Interviewer: The target is a response regulator from Myxococcota, with this sequence: MRILVVEDQDSIRKMIEALVQARGYSVTAVANGAKAIDVATTDPPKLVLLDLMLPGQYDGFEVCRRLRADPTTRSIPVIIISALDDPDSRAKATDAGANAYYTKPFSPIALLKEIERQVGAG

The starting nanobody, numbered sequentially along its chain, is: QVQLVESGGGLVQSGDSLRLSCTASGRISRIKIMGWYRQAPGKRRELVADIINEDMTMYADSVKGRFTISRDNTKDTVYLQMNSLKPEDTAVYYCNAINIGLLEEYWGKGTQVTVSS

Designer: All the structures and binding outcomes we discuss are computed predictions, and none comes from an experiment.

Interviewer: The first step is M56V, in the binder's CDR2. What does it do?

Designer: M56 rests against the target's M15 and A18, both in a helix. The change is predicted to be neutral. Valine reaches only M15, while the binder's I52 picks up A18, which may compensate. The binder's I98 also loses contact with target P108. The starting design remains the reference, the best design so far, on which each step builds.

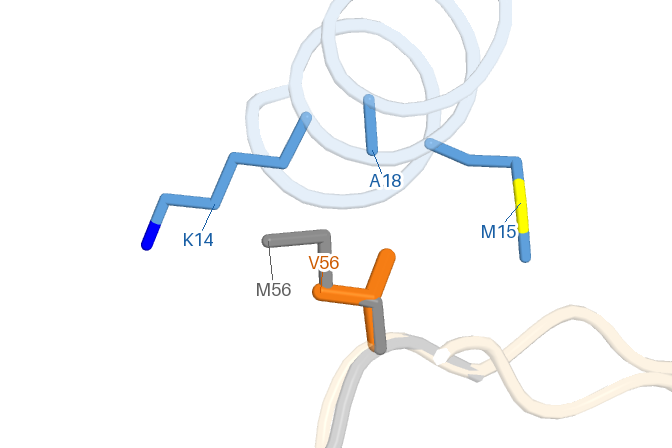
M56V beside target K14, M15 and A18, with the old side chain gray, the new one orange and target residues blue. These views use one predicted model apiece and draw its polar contacts as dashes; the description keeps to bonds found in a majority of the models.

Interviewer: What about E54P, in the same loop?

Designer: E54 has no consistent contact with the target. The variant is a better predicted binder and becomes the reference. Proline makes no consistent contact either, but the binder's I33 and D50 now meet target M15, and its D55 forms a salt bridge with target K14. Proline restricts the backbone, so it may favor a loop shape that presents other residues well.

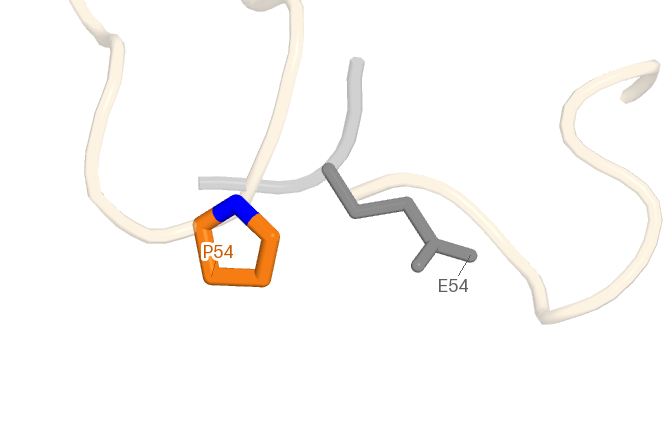
E54P with the two binders superimposed and no target residue near enough to draw.

Interviewer: And reversing a charge in CDR1, with K32D?

Designer: K32 only grazes the target's A18 and A22. This design ranks about level with the reference, so lysine stays. Aspartate finds no lasting partner, and the binder's I33 loses target M15. The charge here seems to matter little.

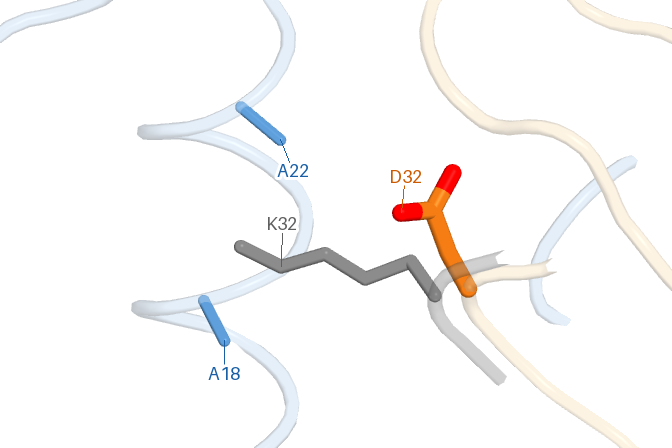
K32D with target A18 and A22.

Interviewer: How does I98R fare, in CDR3?

Designer: I98 lies against the target's P108 and I109. The change is predicted to be strongly deleterious and is dropped. The binder can no longer be placed reliably, so there are no new contacts to interpret. Probably a long, charged side chain cannot be accommodated on that nonpolar patch.

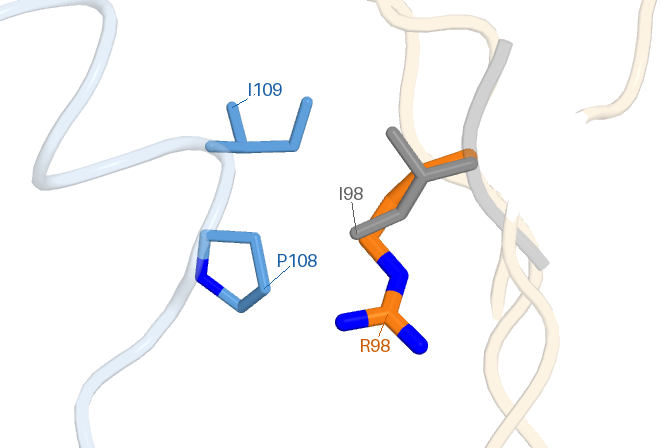
I98R with target P108 and I109.

Interviewer: Further along CDR3, what happens with E104V?

Designer: E104 just brushes the target's I109. The result is neutral in silico, and the reference is unchanged. Valine touches I109 just as lightly, which suggests that this position is too peripheral for a hydrophobic side chain to add much.

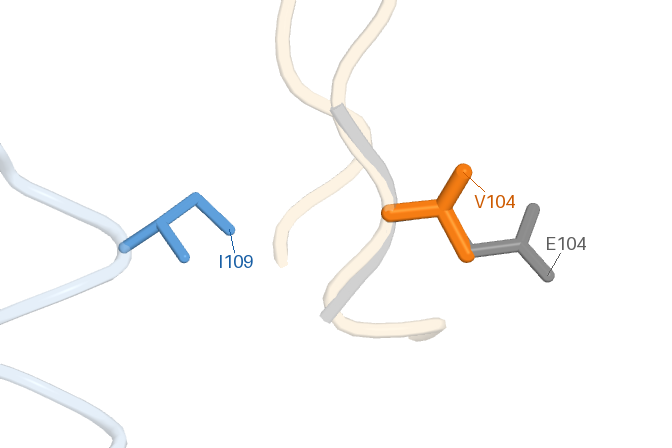
E104V with target I109.

Interviewer: What does the combination M56V/M58R/L102A do?

Designer: In CDR2, M56 contacts the target's K14, M15 and A18, and M58 contacts its M15, P105 and F106. In CDR3, L102 skims target R23. The combination outperforms the reference in silico, and all three changes are carried forward.

V56 keeps K14 and M15, and A102 still skims R23. R58 stays against M15 and donates a hydrogen bond to the backbone of F106, in a target loop. The binder's I33 and D50 lose M15, and its D55 loses the salt bridge. The new hydrogen bond is a plausible source of the gain, but this step cannot separate the three changes.

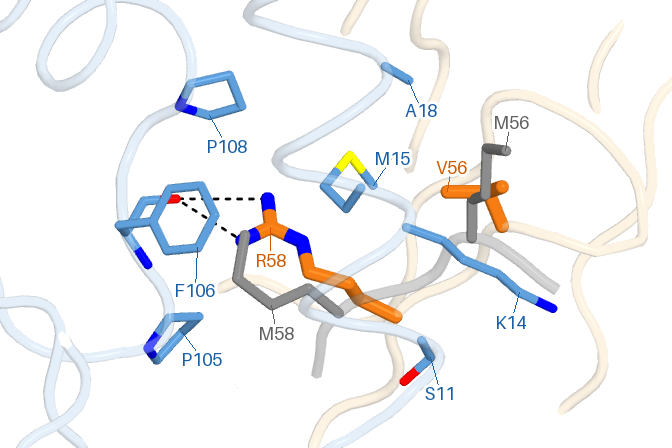
M56V and M58R with target S11, K14, M15, A18, P105, F106 and P108.

Interviewer: Suppose that arginine becomes an aromatic residue, R58Y?

Designer: R58 has its contact with target M15 and its bond to the F106 backbone. Tyrosine gives a far poorer predicted binder, so arginine stays. The ring touches the target's I12, M15, P105 and F106, but the hydrogen bond is gone, and the binder's I100 loses target L19. Broader packing apparently does not replace that polar interaction.

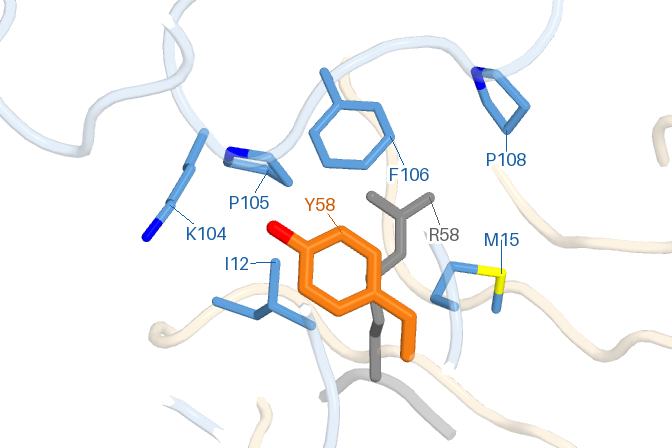
R58Y with target I12, M15, K104, P105, F106 and P108.

Interviewer: I33L/R58L/L103E alters all three CDRs. How does it compare?

Designer: I33 sits against the target's L19 and P108, R58 against its M15 and F106 backbone, and L103 against its R23 and L112. The set ranks worse and is not kept.

L33 retains only P108. L58 meets target S11, I12 and M15, without the hydrogen bond, and the binder's I52 gains target A18. E103 forms a salt bridge with R23, but gives up L112 and comes near the target's negatively charged E116. The missing bond, lost packing or charge repulsion could each contribute, and no single change can be blamed.

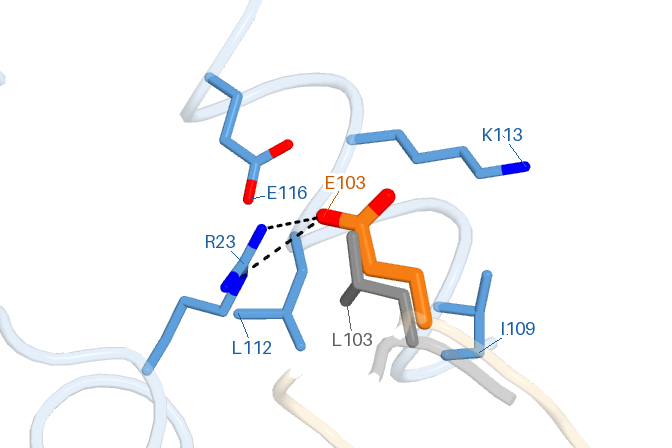
L103E with target R23, I109, L112, K113 and E116.

Interviewer: And V56Y/L103I/E105W?

Designer: V56 touches the target's K14 and M15, L103 its R23 and L112, and E105, in CDR3, its I109. Together the changes are predicted to destabilize the complex greatly, and none is retained. No dependable binding arrangement emerges. Two large aromatic rings might crowd the interface, or the branching of isoleucine might fit poorly, but the cause is unresolved.

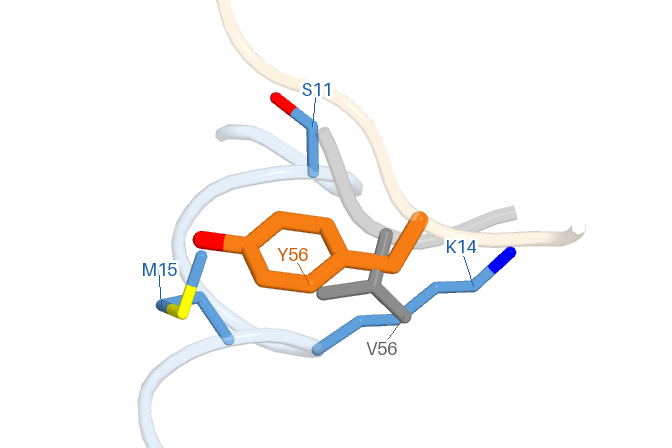
V56Y with the designs superimposed, beside target S11, K14 and M15.

Interviewer: What comes of removing a CDR2 side chain with D55G?

Designer: In the current reference, D55 makes only glancing contact with target K14. The variant performs about equally in silico, and aspartate stays. Glycine has similarly faint contact with K14. With the salt bridge already absent, there is probably little to lose.

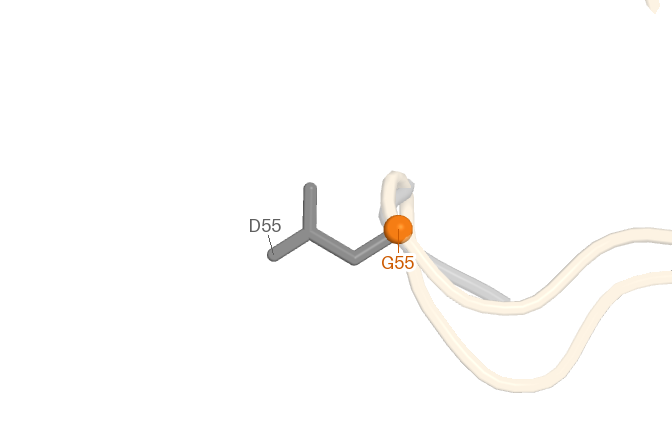
D55G, with no target residue close enough to be shown.

Interviewer: Back at position 58, what does R58I do?

Designer: Arginine leans on target M15 and bonds to the backbone of F106. With isoleucine the design ranks far worse and is set aside. Only the M15 contact survives. Tyrosine, leucine and isoleucine all lack the bond here, and every design carrying them ranks lower, though leucine comes with other changes. That supports the inference that arginine's reach and hydrogen bond donors matter.

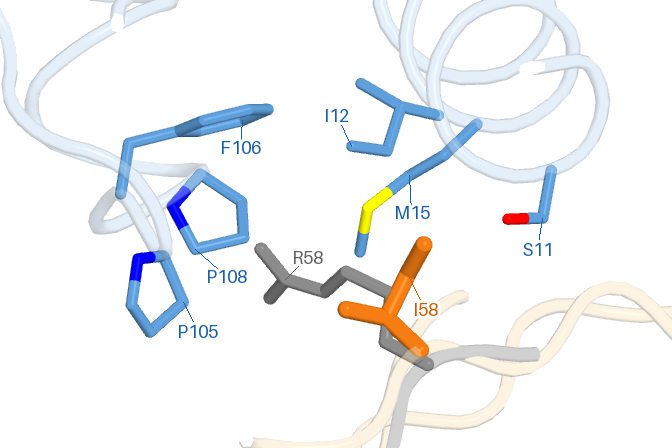
R58I with target S11, I12, M15, P105, F106 and P108.

Interviewer: How about D50Y, also in CDR2?

Designer: D50 scarcely reaches target M15. The variant underperforms badly in silico, leaving the reference as it is. Tyrosine settles against the target's M15 and P108, and the binder's I52 gains target L19. However, the binder's R58 loses its bond to F106, its V56 loses K14 and its I100 loses L19. The ring seems to make room for itself at the expense of existing interactions.

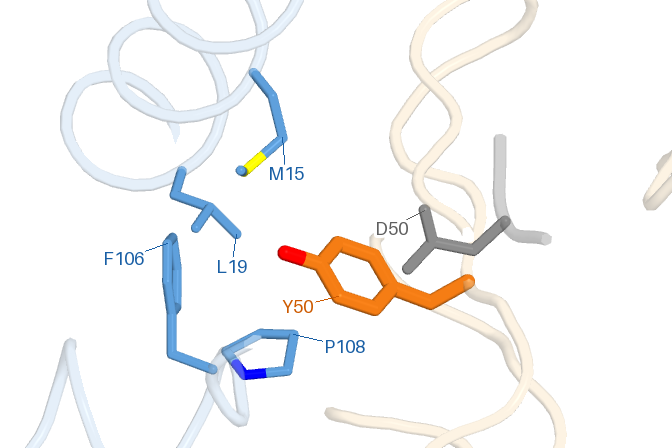
D50Y with target M15, L19, F106 and P108.

Interviewer: What is predicted for V56L?

Designer: V56 lies against the target's K14 and M15. The change is predicted to be neutral, and valine stays. Leucine keeps K14 but not M15. Along with the earlier comparison of methionine and valine, this suggests that the position accepts several medium-sized nonpolar side chains.

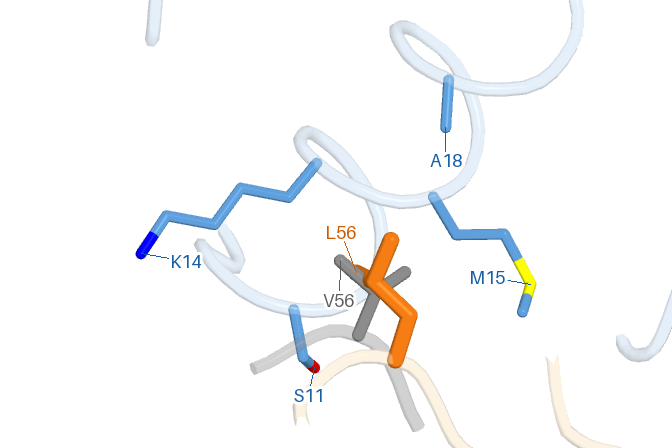
V56L with target S11, K14, M15 and A18.

Interviewer: And I52L, in the same loop?

Designer: I52 contacts target M15. The two designs rank about the same, so the change is not adopted. Leucine makes the same contact, and M15 appears to accept either branching pattern at this position.

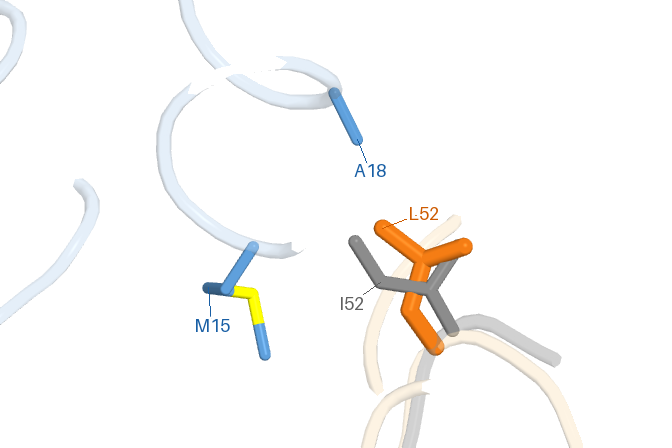
I52L with target M15 and A18.

Interviewer: What about the same swap in CDR1, I33L, this time alone?

Designer: I33 rests on the target's L19 and P108. The change is predicted to be beneficial, and this design becomes the reference. Leucine keeps P108 and trades L19 for target M15. It branches farther from the backbone, which may fit the space between those nonpolar residues better. The earlier setback with I33L/R58L/L103E therefore probably comes from one or both of the other changes.

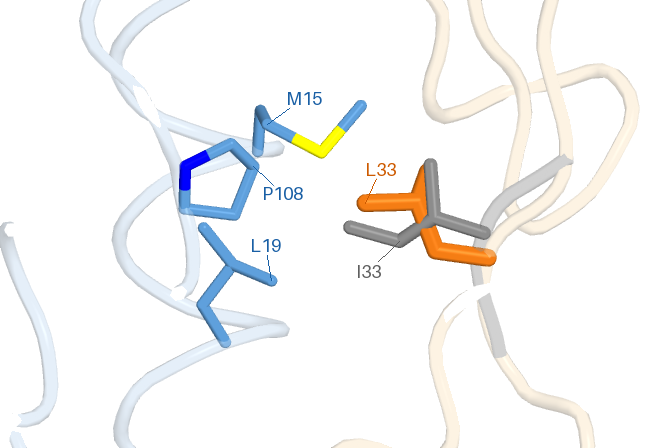
I33L with target M15, L19 and P108.

Interviewer: G101L adds a side chain in CDR3. What follows?

Designer: G101 forms a hydrogen bond to target R23 through its own backbone. Predicted binding is essentially unchanged, and glycine stays. Leucine preserves the bond and adds no contact, consistent with an interaction that depends on the main chain.

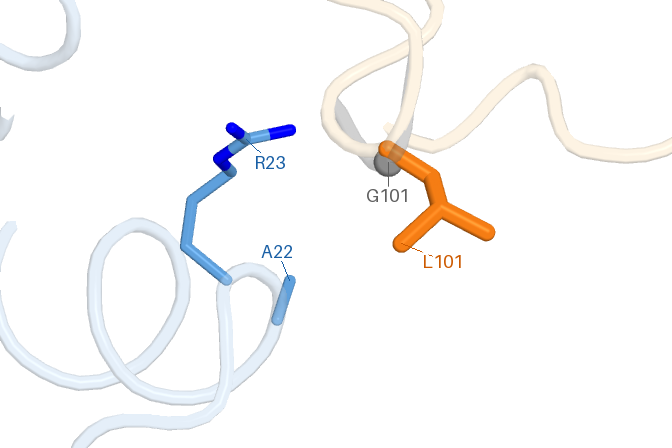
G101L with target A22 and R23.

Interviewer: How does L103R compare?

Designer: L103 now nestles against the target's R23, I109 and L112. Arginine makes this a much poorer predicted binder, so leucine is retained. R103 forms a salt bridge with target E116 and still touches R23, but it puts two positive charges close together and leaves I109 and L112. Glutamate shows the mirror image in the earlier combination. With R23 and E116 both nearby, either charge probably meets repulsion while sacrificing nonpolar contact.

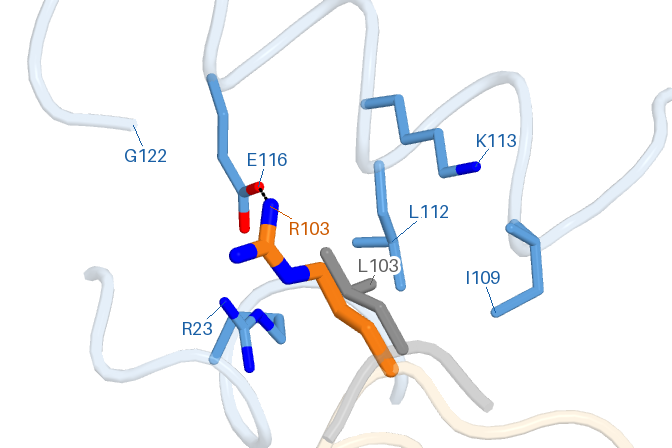
L103R with target R23, I109, L112, K113, E116 and G122.

Interviewer: And L33R, in CDR1?

Designer: L33 contacts the target's M15 and P108. The change is predicted to destabilize the complex severely and is not kept. The binder has no trustworthy placement on the target. As at position 98, the likely difficulty is burying a large, charged group against a nonpolar surface.

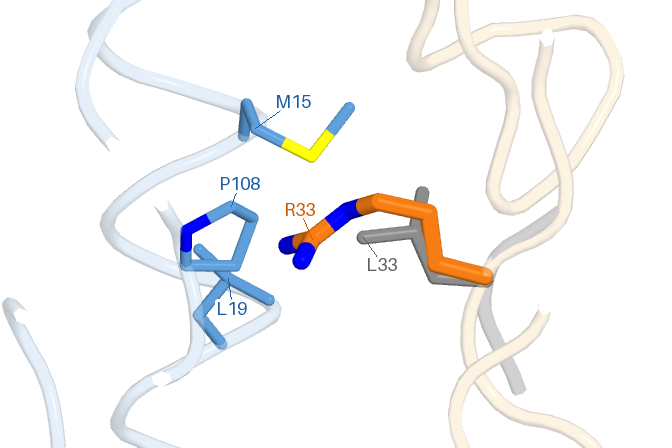
L33R with the designs superimposed, beside target M15, L19 and P108.

Interviewer: Which design is the best overall?

Designer: The one carrying I33L/E54P/M56V/M58R/L102A. It is a far better predicted binder than the starting nanobody, and its interface is modelled with confidence. Its sequence is: QVQLVESGGGLVQSGDSLRLSCTASGRISRIKLMGWYRQAPGKRRELVADIINPDVTRYADSVKGRFTISRDNTKDTVYLQMNSLKPEDTAVYYCNAINIGALEEYWGKGTQVTVSS

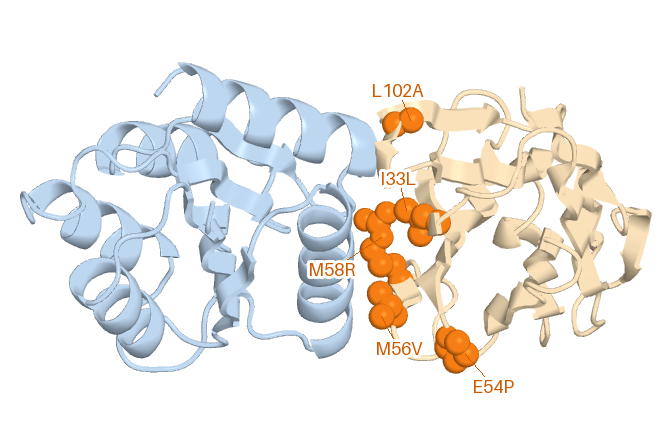
The whole final complex, with the target pale blue, the binder pale orange and the side chains that differ from the start as orange spheres.

Interviewer: So what does this target want from a binder?

Designer: The predictions favor aliphatic side chains over the nonpolar surface formed by the target's M15, L19, P108, I109 and L112. On the binder, that means leucine at 33, isoleucine at 98, leucine at 103, isoleucine or leucine at 52, and a medium-sized nonpolar residue at 56. The binder's I100 on target L19, A22 and R23, its framework L47 on P105 and its E105 on I109 complete the packing, though none is varied alone.

They also favor hydrogen bonds involving the main chain: arginine at binder position 58 reaches the backbone of target F106, and the binder's backbone at 100 and 101 engages target R23. Proline at 54 helps without a lasting contact, perhaps by shaping CDR2. Binder positions 32, 55, 101 and 104 each tolerate the one substitution tried.

The predictions disfavor arginine at 33, 98 or 103, tyrosine at 50, tyrosine or isoleucine at 58, and the combination V56Y/L103I/E105W. In these models, an added salt bridge or a larger contact patch does not pay when it displaces the nonpolar packing or the hydrogen bond to F106.